Varying an antibody Fv against a Rieske domain protein

The target is a Rieske domain-containing protein from candidate-phylum bacteria, and the sequence used here may be just one domain of it. The site the antibody Fv faces is made of strands and neighbouring loops.

Target sequence: MHDARASGGGDRGSPPGDGDALAVHDGPPPRLRLQGGDVSRRRVARLEDLPAGQPTLVETEGARVVLSRVNDDVFACSDECAHQGGPLSEGRLAGTRLTCPWHGWMYDLKSGTCLMPSRGGPVVTYPVTIEAGEVWIEVP

Starting design: VH: QVQLVQSGAEVKKPGASVKVSCKASGYTFTDTFMHWVRQAPGQGLEWMGYIFPKDGDTKYNEKFKGKATMTSDTSASTAYMELSSLRSDDTAVYYCARQGYGDYDTFAYWGQGTTVTVSS VL: DIVMTQSPSTLSASVGDRVTITCKASQSVDNYLAWYQQKPGKAPKLLISDASTLQSGVPSRFSGSGSGTEFTLTISSLQPDDFATYFCQQSEGTPLTFGQGTKLEIK

Residues are numbered sequentially along each chain, without an antibody numbering scheme. At the site, target R92, R97, W105 and M106 lie in strands, while target H83, H103 and L115 to G120 lie in loops. All structures and binding effects here are computed, not measured. Each step mutates the template, meaning the best design so far.

What does light-chain D50Q do?

Result: The modelled interface deteriorates sharply, and the starting design remains the template. The aspartate in CDR-L2 forms a salt bridge with target R119. Glutamine cannot supply that negative charge, which may explain the loss, although the variant cannot be placed reliably enough to read its contacts.

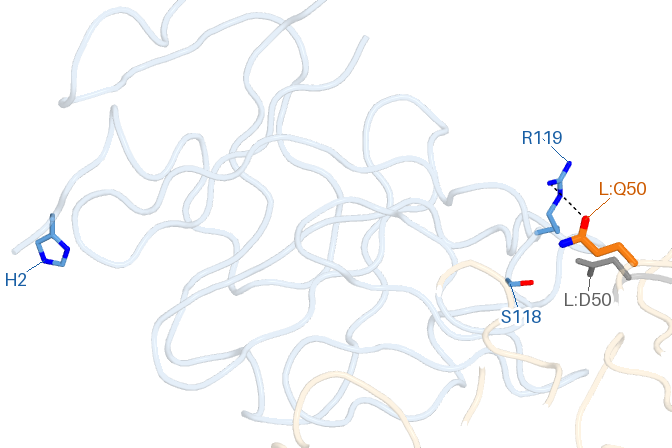
Light-chain D50Q near target S118 and R119, with the old side chain in gray, the new one in orange and target residues in blue. Throughout, dashed lines are the polar contacts of just the one model drawn; only those that persist from model to model count as bonds in the text.

How does heavy-chain D57N+Y104G fare?

Result: The pair is predicted to diminish binding greatly and is dropped. In the template, D57 in CDR-H2 pairs with target R92 and R97, while Y104 in CDR-H3 rests against target L115 and M116. The variant has no dependable pose. It gives up both a charge and a nonpolar surface, and either could be responsible.

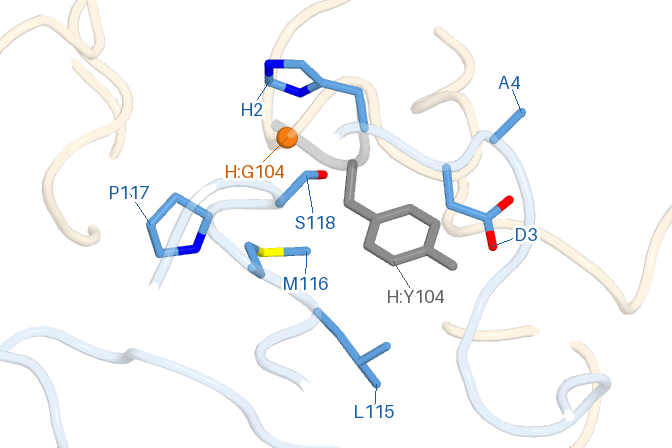
Heavy-chain Y104G beside target L115 to S118, with the variant laid onto the template's pose.

What comes of light-chain G93S+L96F?

Result: The modelled interface improves, and this variant becomes the template. In CDR-L3, serine lies against target H103, which glycine only grazes, and phenylalanine reaches target M116, where leucine has no lasting contact. The pose shifts, and heavy-chain D57 loses its salt bridge to target R97. An aromatic ring suits methionine's flexible, nonpolar side chain, but this step does not separate the two mutations.

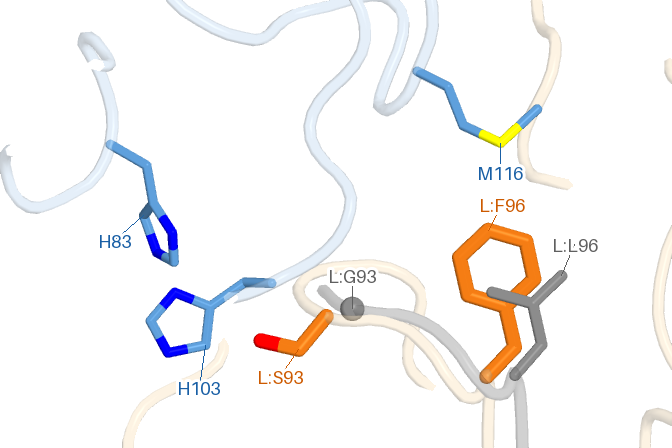
Light-chain G93S+L96F with target H83, H103 and M116.

What is the effect of heavy-chain D103N?

Result: It is predicted to boost binding and joins the template. This CDR-H3 mutation removes a negative charge while keeping nearly the same shape. Both residues merely brush target S118, so the contacts do not explain the gain.

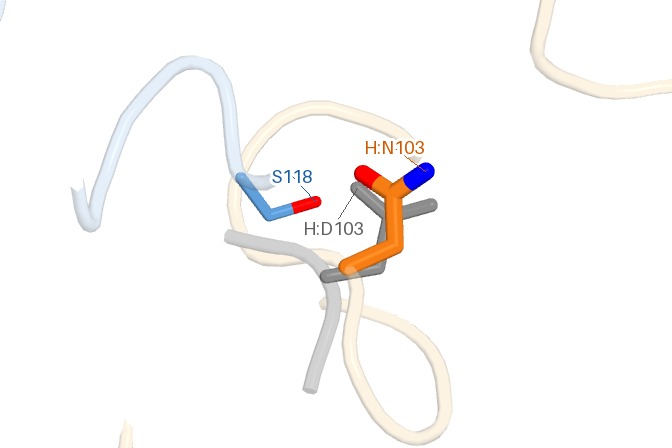
Heavy-chain D103N near target S118, with the old binder laid onto the new pose.

What happens with heavy-chain Y104R + light-chain F96R?

Result: Predicted binding falls steeply, and the template stands. The aromatic residues being replaced both touch target M116, and the tyrosine also meets target L115. No trustworthy pose emerges with the arginines. Their positive charges probably suit this nonpolar patch poorly, though neither can be blamed individually.

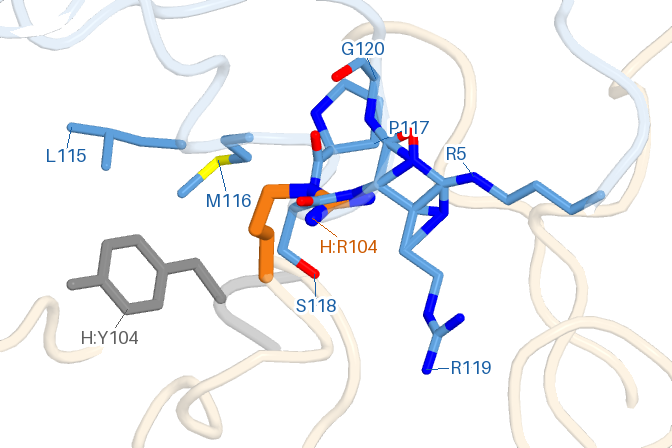
Heavy-chain Y104R beside target L115 to G120, with the variant laid onto the template's pose.

What about heavy-chain Y104T?

Result: The modelled interface holds about level, so the template keeps tyrosine. Threonine still touches target L115 and M116, and it adds hydrogen bonds to the backbone of target L115 and S118. Elsewhere, hydrogen bonds from heavy-chain Y50 to target R92 and from heavy-chain D105 to the target S118 backbone disappear. Gains and losses may cancel, and a ring does not seem essential here.

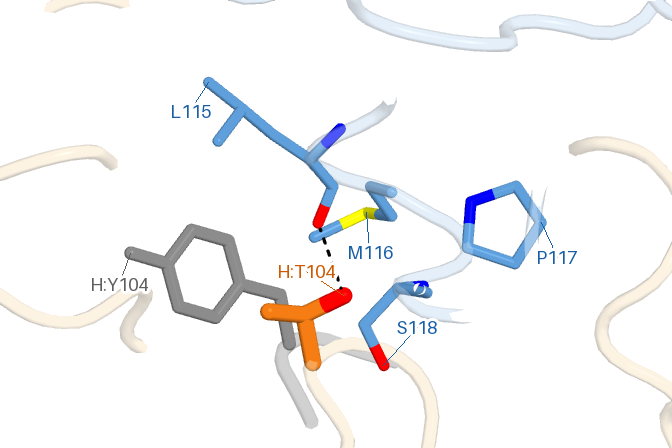
Heavy-chain Y104T with target L115, M116, P117 and S118.

How does light-chain E92Y compare?

Result: The modelled interface deteriorates badly, and glutamate stays. This CDR-L3 glutamate hydrogen-bonds to target H83 and, through its backbone, to target W105. Tyrosine keeps those bonds and also leans on target W105, so the contacts do not account for the drop. The lost charge or added bulk may matter.

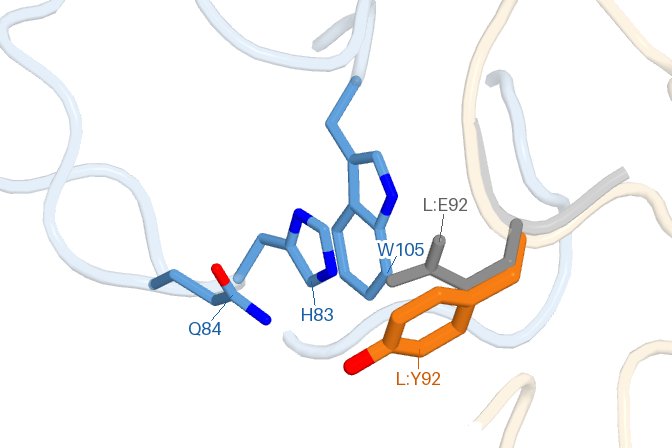
Light-chain E92Y with target H83, Q84 and W105.

What follows from light-chain Y32R+E92I?

Result: The pair is predicted to diminish binding severely and is set aside. In the template, Y32 in CDR-L1 lies against target W105, P117 and R119, and light-chain E92 bonds to target H83. The variant sits differently, with arginine hydrogen-bonding to target T99 and the target R92 backbone, and both new residues touching target A94. The light chain appears to have lost its original footing.

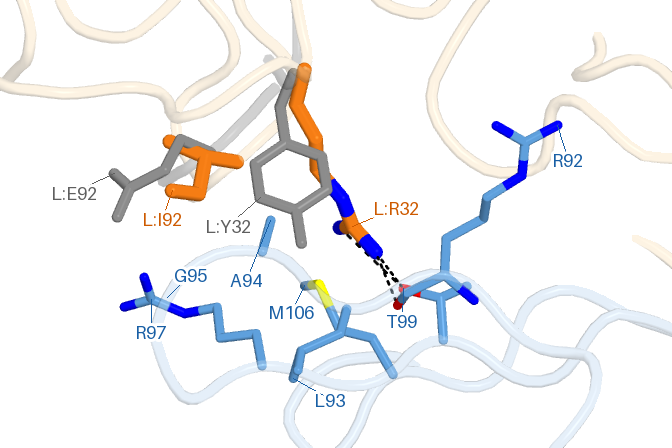
Light-chain Y32R+E92I near target R92, A94 and T99, with the old binder laid onto the new pose.

What does heavy-chain D57M do?

Result: The modelled interface deteriorates, so aspartate is retained. Methionine keeps the contact with target A94 and reaches target M106, but it cannot form the salt bridge to target R92. That arginine gains a hydrogen bond to the heavy-chain T58 backbone and loses its bond to heavy-chain Y50. Nonpolar contact seems a poor substitute for charge pairing here.

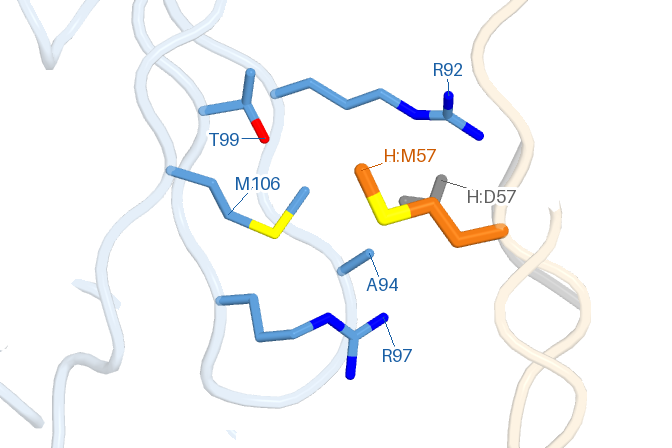
Heavy-chain D57M with target R92, A94, R97 and M106.

How does heavy-chain Q99G+Y101E fare?

Result: The pair is predicted to boost binding, and both mutations enter the template. Neither CDR-H3 position touches the target consistently, before or after, so contacts offer no explanation. Glycine might let the loop settle differently, or glutamate might complement the arginine-rich site from a distance, but both ideas are conjecture.

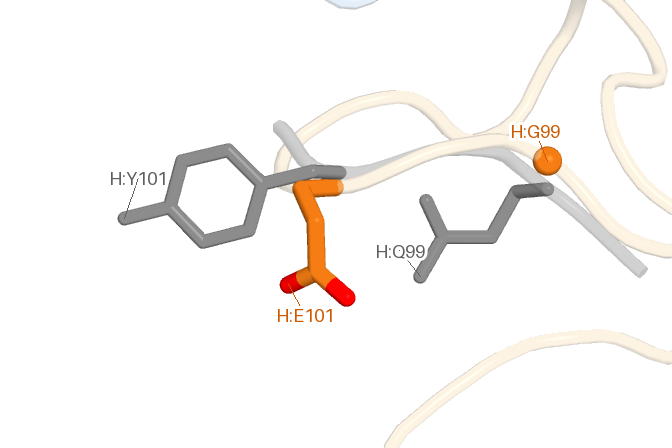
Heavy-chain Q99G+Y101E, with no target residue near enough to draw.

What comes of heavy-chain K54E+N103D?

Result: Predicted binding hardly moves, and the template is unchanged. Position 54 in CDR-H2 has no lasting target contact with either charge, and heavy-chain position 103 still only skims target S118. Heavy-chain Y50 loses its hydrogen bond to target R92. Undoing D103N might be offset by K54E or might matter less in this template.

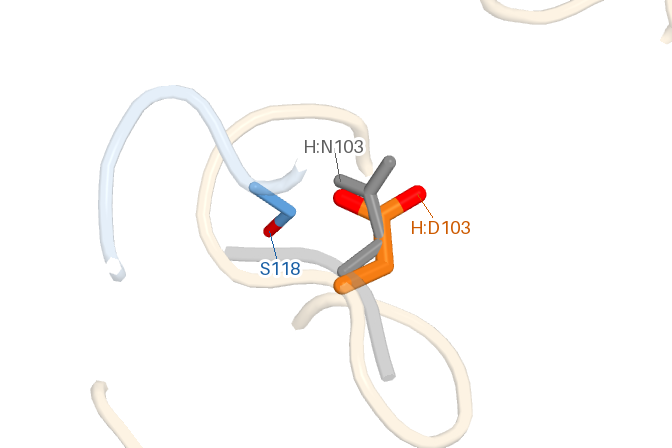
Heavy-chain N103D near target S118.

What is the effect of heavy-chain D105I?

Result: It is predicted to diminish binding and is not kept. The CDR-H3 aspartate touches target P117 and hydrogen-bonds to the side chain and backbone of target S118. Isoleucine touches target M116 and P117 but cannot make those bonds. Heavy-chain Y104 also loses its backbone bond to target S118, and light-chain F96 parts from target M116, suggesting that the aspartate helps seat its neighbours.

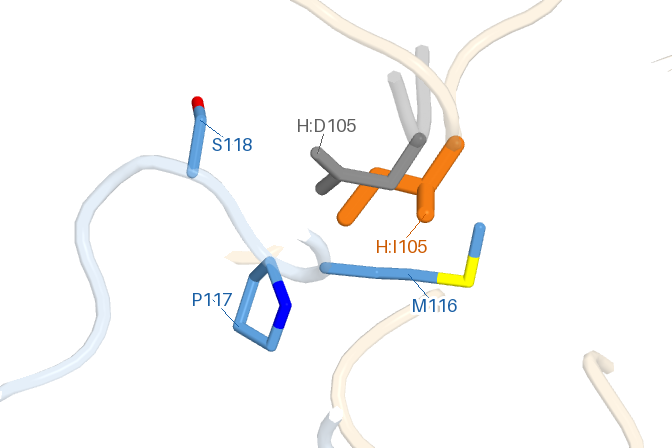
Heavy-chain D105I with target M116, P117 and S118.

What happens with heavy-chain K59W+N103L?

Result: The modelled interface is about as good as before, and neither mutation is adopted. Lysine in CDR-H2 puts a positive charge near target R92, and tryptophan removes that charge while scarcely reaching the arginine. Leucine makes only glancing contact with target S118 and R119. Relieving the apparent repulsion brings no net gain in this pairing.

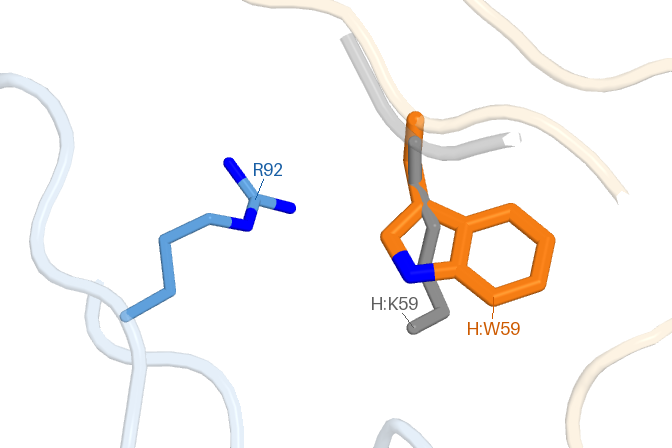
Heavy-chain K59W near target R92.

How does light-chain D50E+T94L compare?

Result: Predicted binding stays much the same, and the template stands. Glutamate preserves the salt bridge to target R119, which, set beside D50Q, suggests that charge matters more than length. Leucine in CDR-L3 keeps the main-chain bond with target H103 and trades threonine's side-chain hydrogen bond for contact with target G104. Heavy-chain Y50 loses its bond to target R92, and light-chain Y32 no longer rests on target R119.

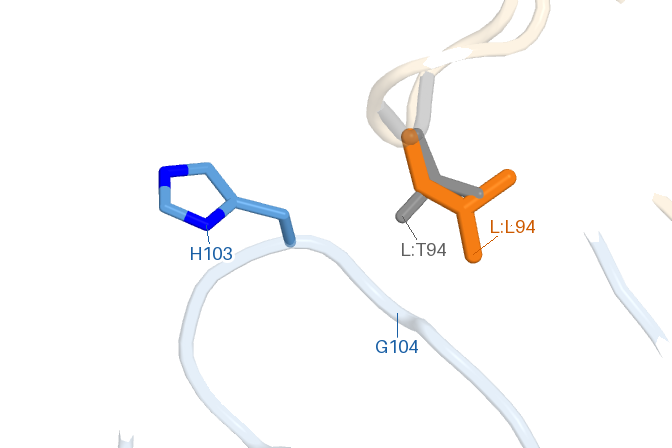
Light-chain T94L with target H103 and G104, with the old binder laid onto the new pose.

What about light-chain Y32L+S93G?

Result: The modelled interface neither clearly improves nor deteriorates, so the pair is left out. Leucine still covers target P117 and R119, but lacks tyrosine's contacts with target W105 and G120 and its bond to the target R119 backbone. Glycine loosens the contact with target H103, while heavy-chain H35 now meets target M116, perhaps compensating.

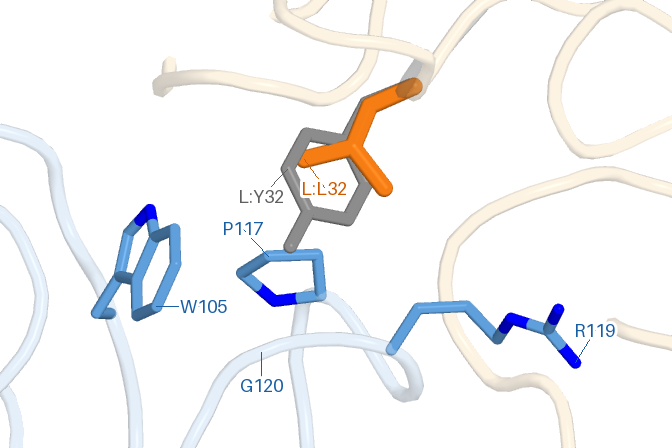
Light-chain Y32L with target W105, P117, R119 and G120.

What does heavy-chain T58A do?

Result: Predicted binding is essentially unchanged, and threonine stays. Either residue at this CDR-H2 position only grazes target R92, so the side chain probably contributes little. Heavy-chain Y50 again loses its hydrogen bond to that arginine, without evident cost.

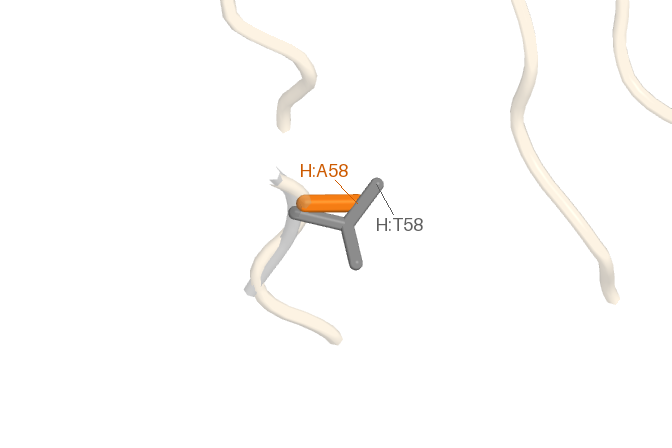
Heavy-chain T58A, with no target residue near enough to draw.

The best design overall carries heavy-chain Q99G+Y101E+D103N and light-chain G93S+L96F. It is predicted to bind far better than the start, and its interface is modelled with confidence.

Final design: VH: QVQLVQSGAEVKKPGASVKVSCKASGYTFTDTFMHWVRQAPGQGLEWMGYIFPKDGDTKYNEKFKGKATMTSDTSASTAYMELSSLRSDDTAVYYCARGGEGNYDTFAYWGQGTTVTVSS VL: DIVMTQSPSTLSASVGDRVTITCKASQSVDNYLAWYQQKPGKAPKLLISDASTLQSGVPSRFSGSGSGTEFTLTISSLQPDDFATYFCQQSESTPFTFGQGTKLEIK

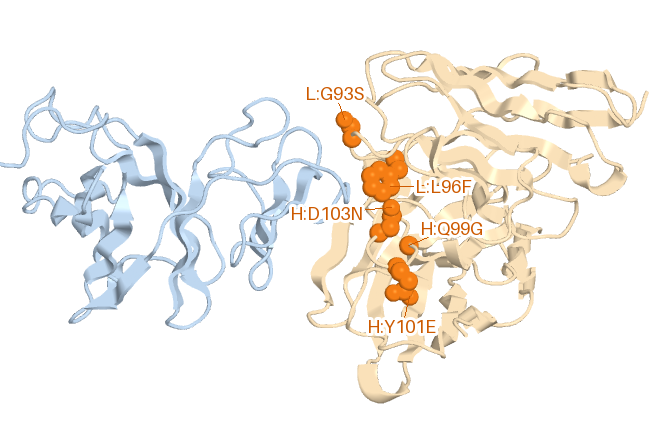
The final complex, with the target in pale blue, the binder in pale orange and side chains that differ from the start as orange spheres.

What does this target want from a binder?

The predictions favor acidic side chains at specific places: light-chain 50 opposite target R119, heavy-chain 57 opposite target R92, light-chain 92 at target H83 and heavy-chain 105 at target S118. Heavy-chain D55 also pairs with target R97, though it is never varied.

Around target M106, L115 and M116, they favor uncharged surfaces, supplied by heavy-chain F33, Y50 and Y104 and light-chain F96, with threonine also serving at heavy-chain 104. Light-chain 32 covers target P117 as tyrosine or, in one paired step, leucine, and light-chain S93 and T94 meet target H103. CDR-H3 positions with little direct contact can also raise predicted binding, for reasons that remain unclear.

The predictions argue against replacing the interface acids with neutral or hydrophobic residues, even when this adds contact. They also disfavor the combinations that put arginine at light-chain 32, light-chain 96 or heavy-chain 104, or glycine at heavy-chain 104.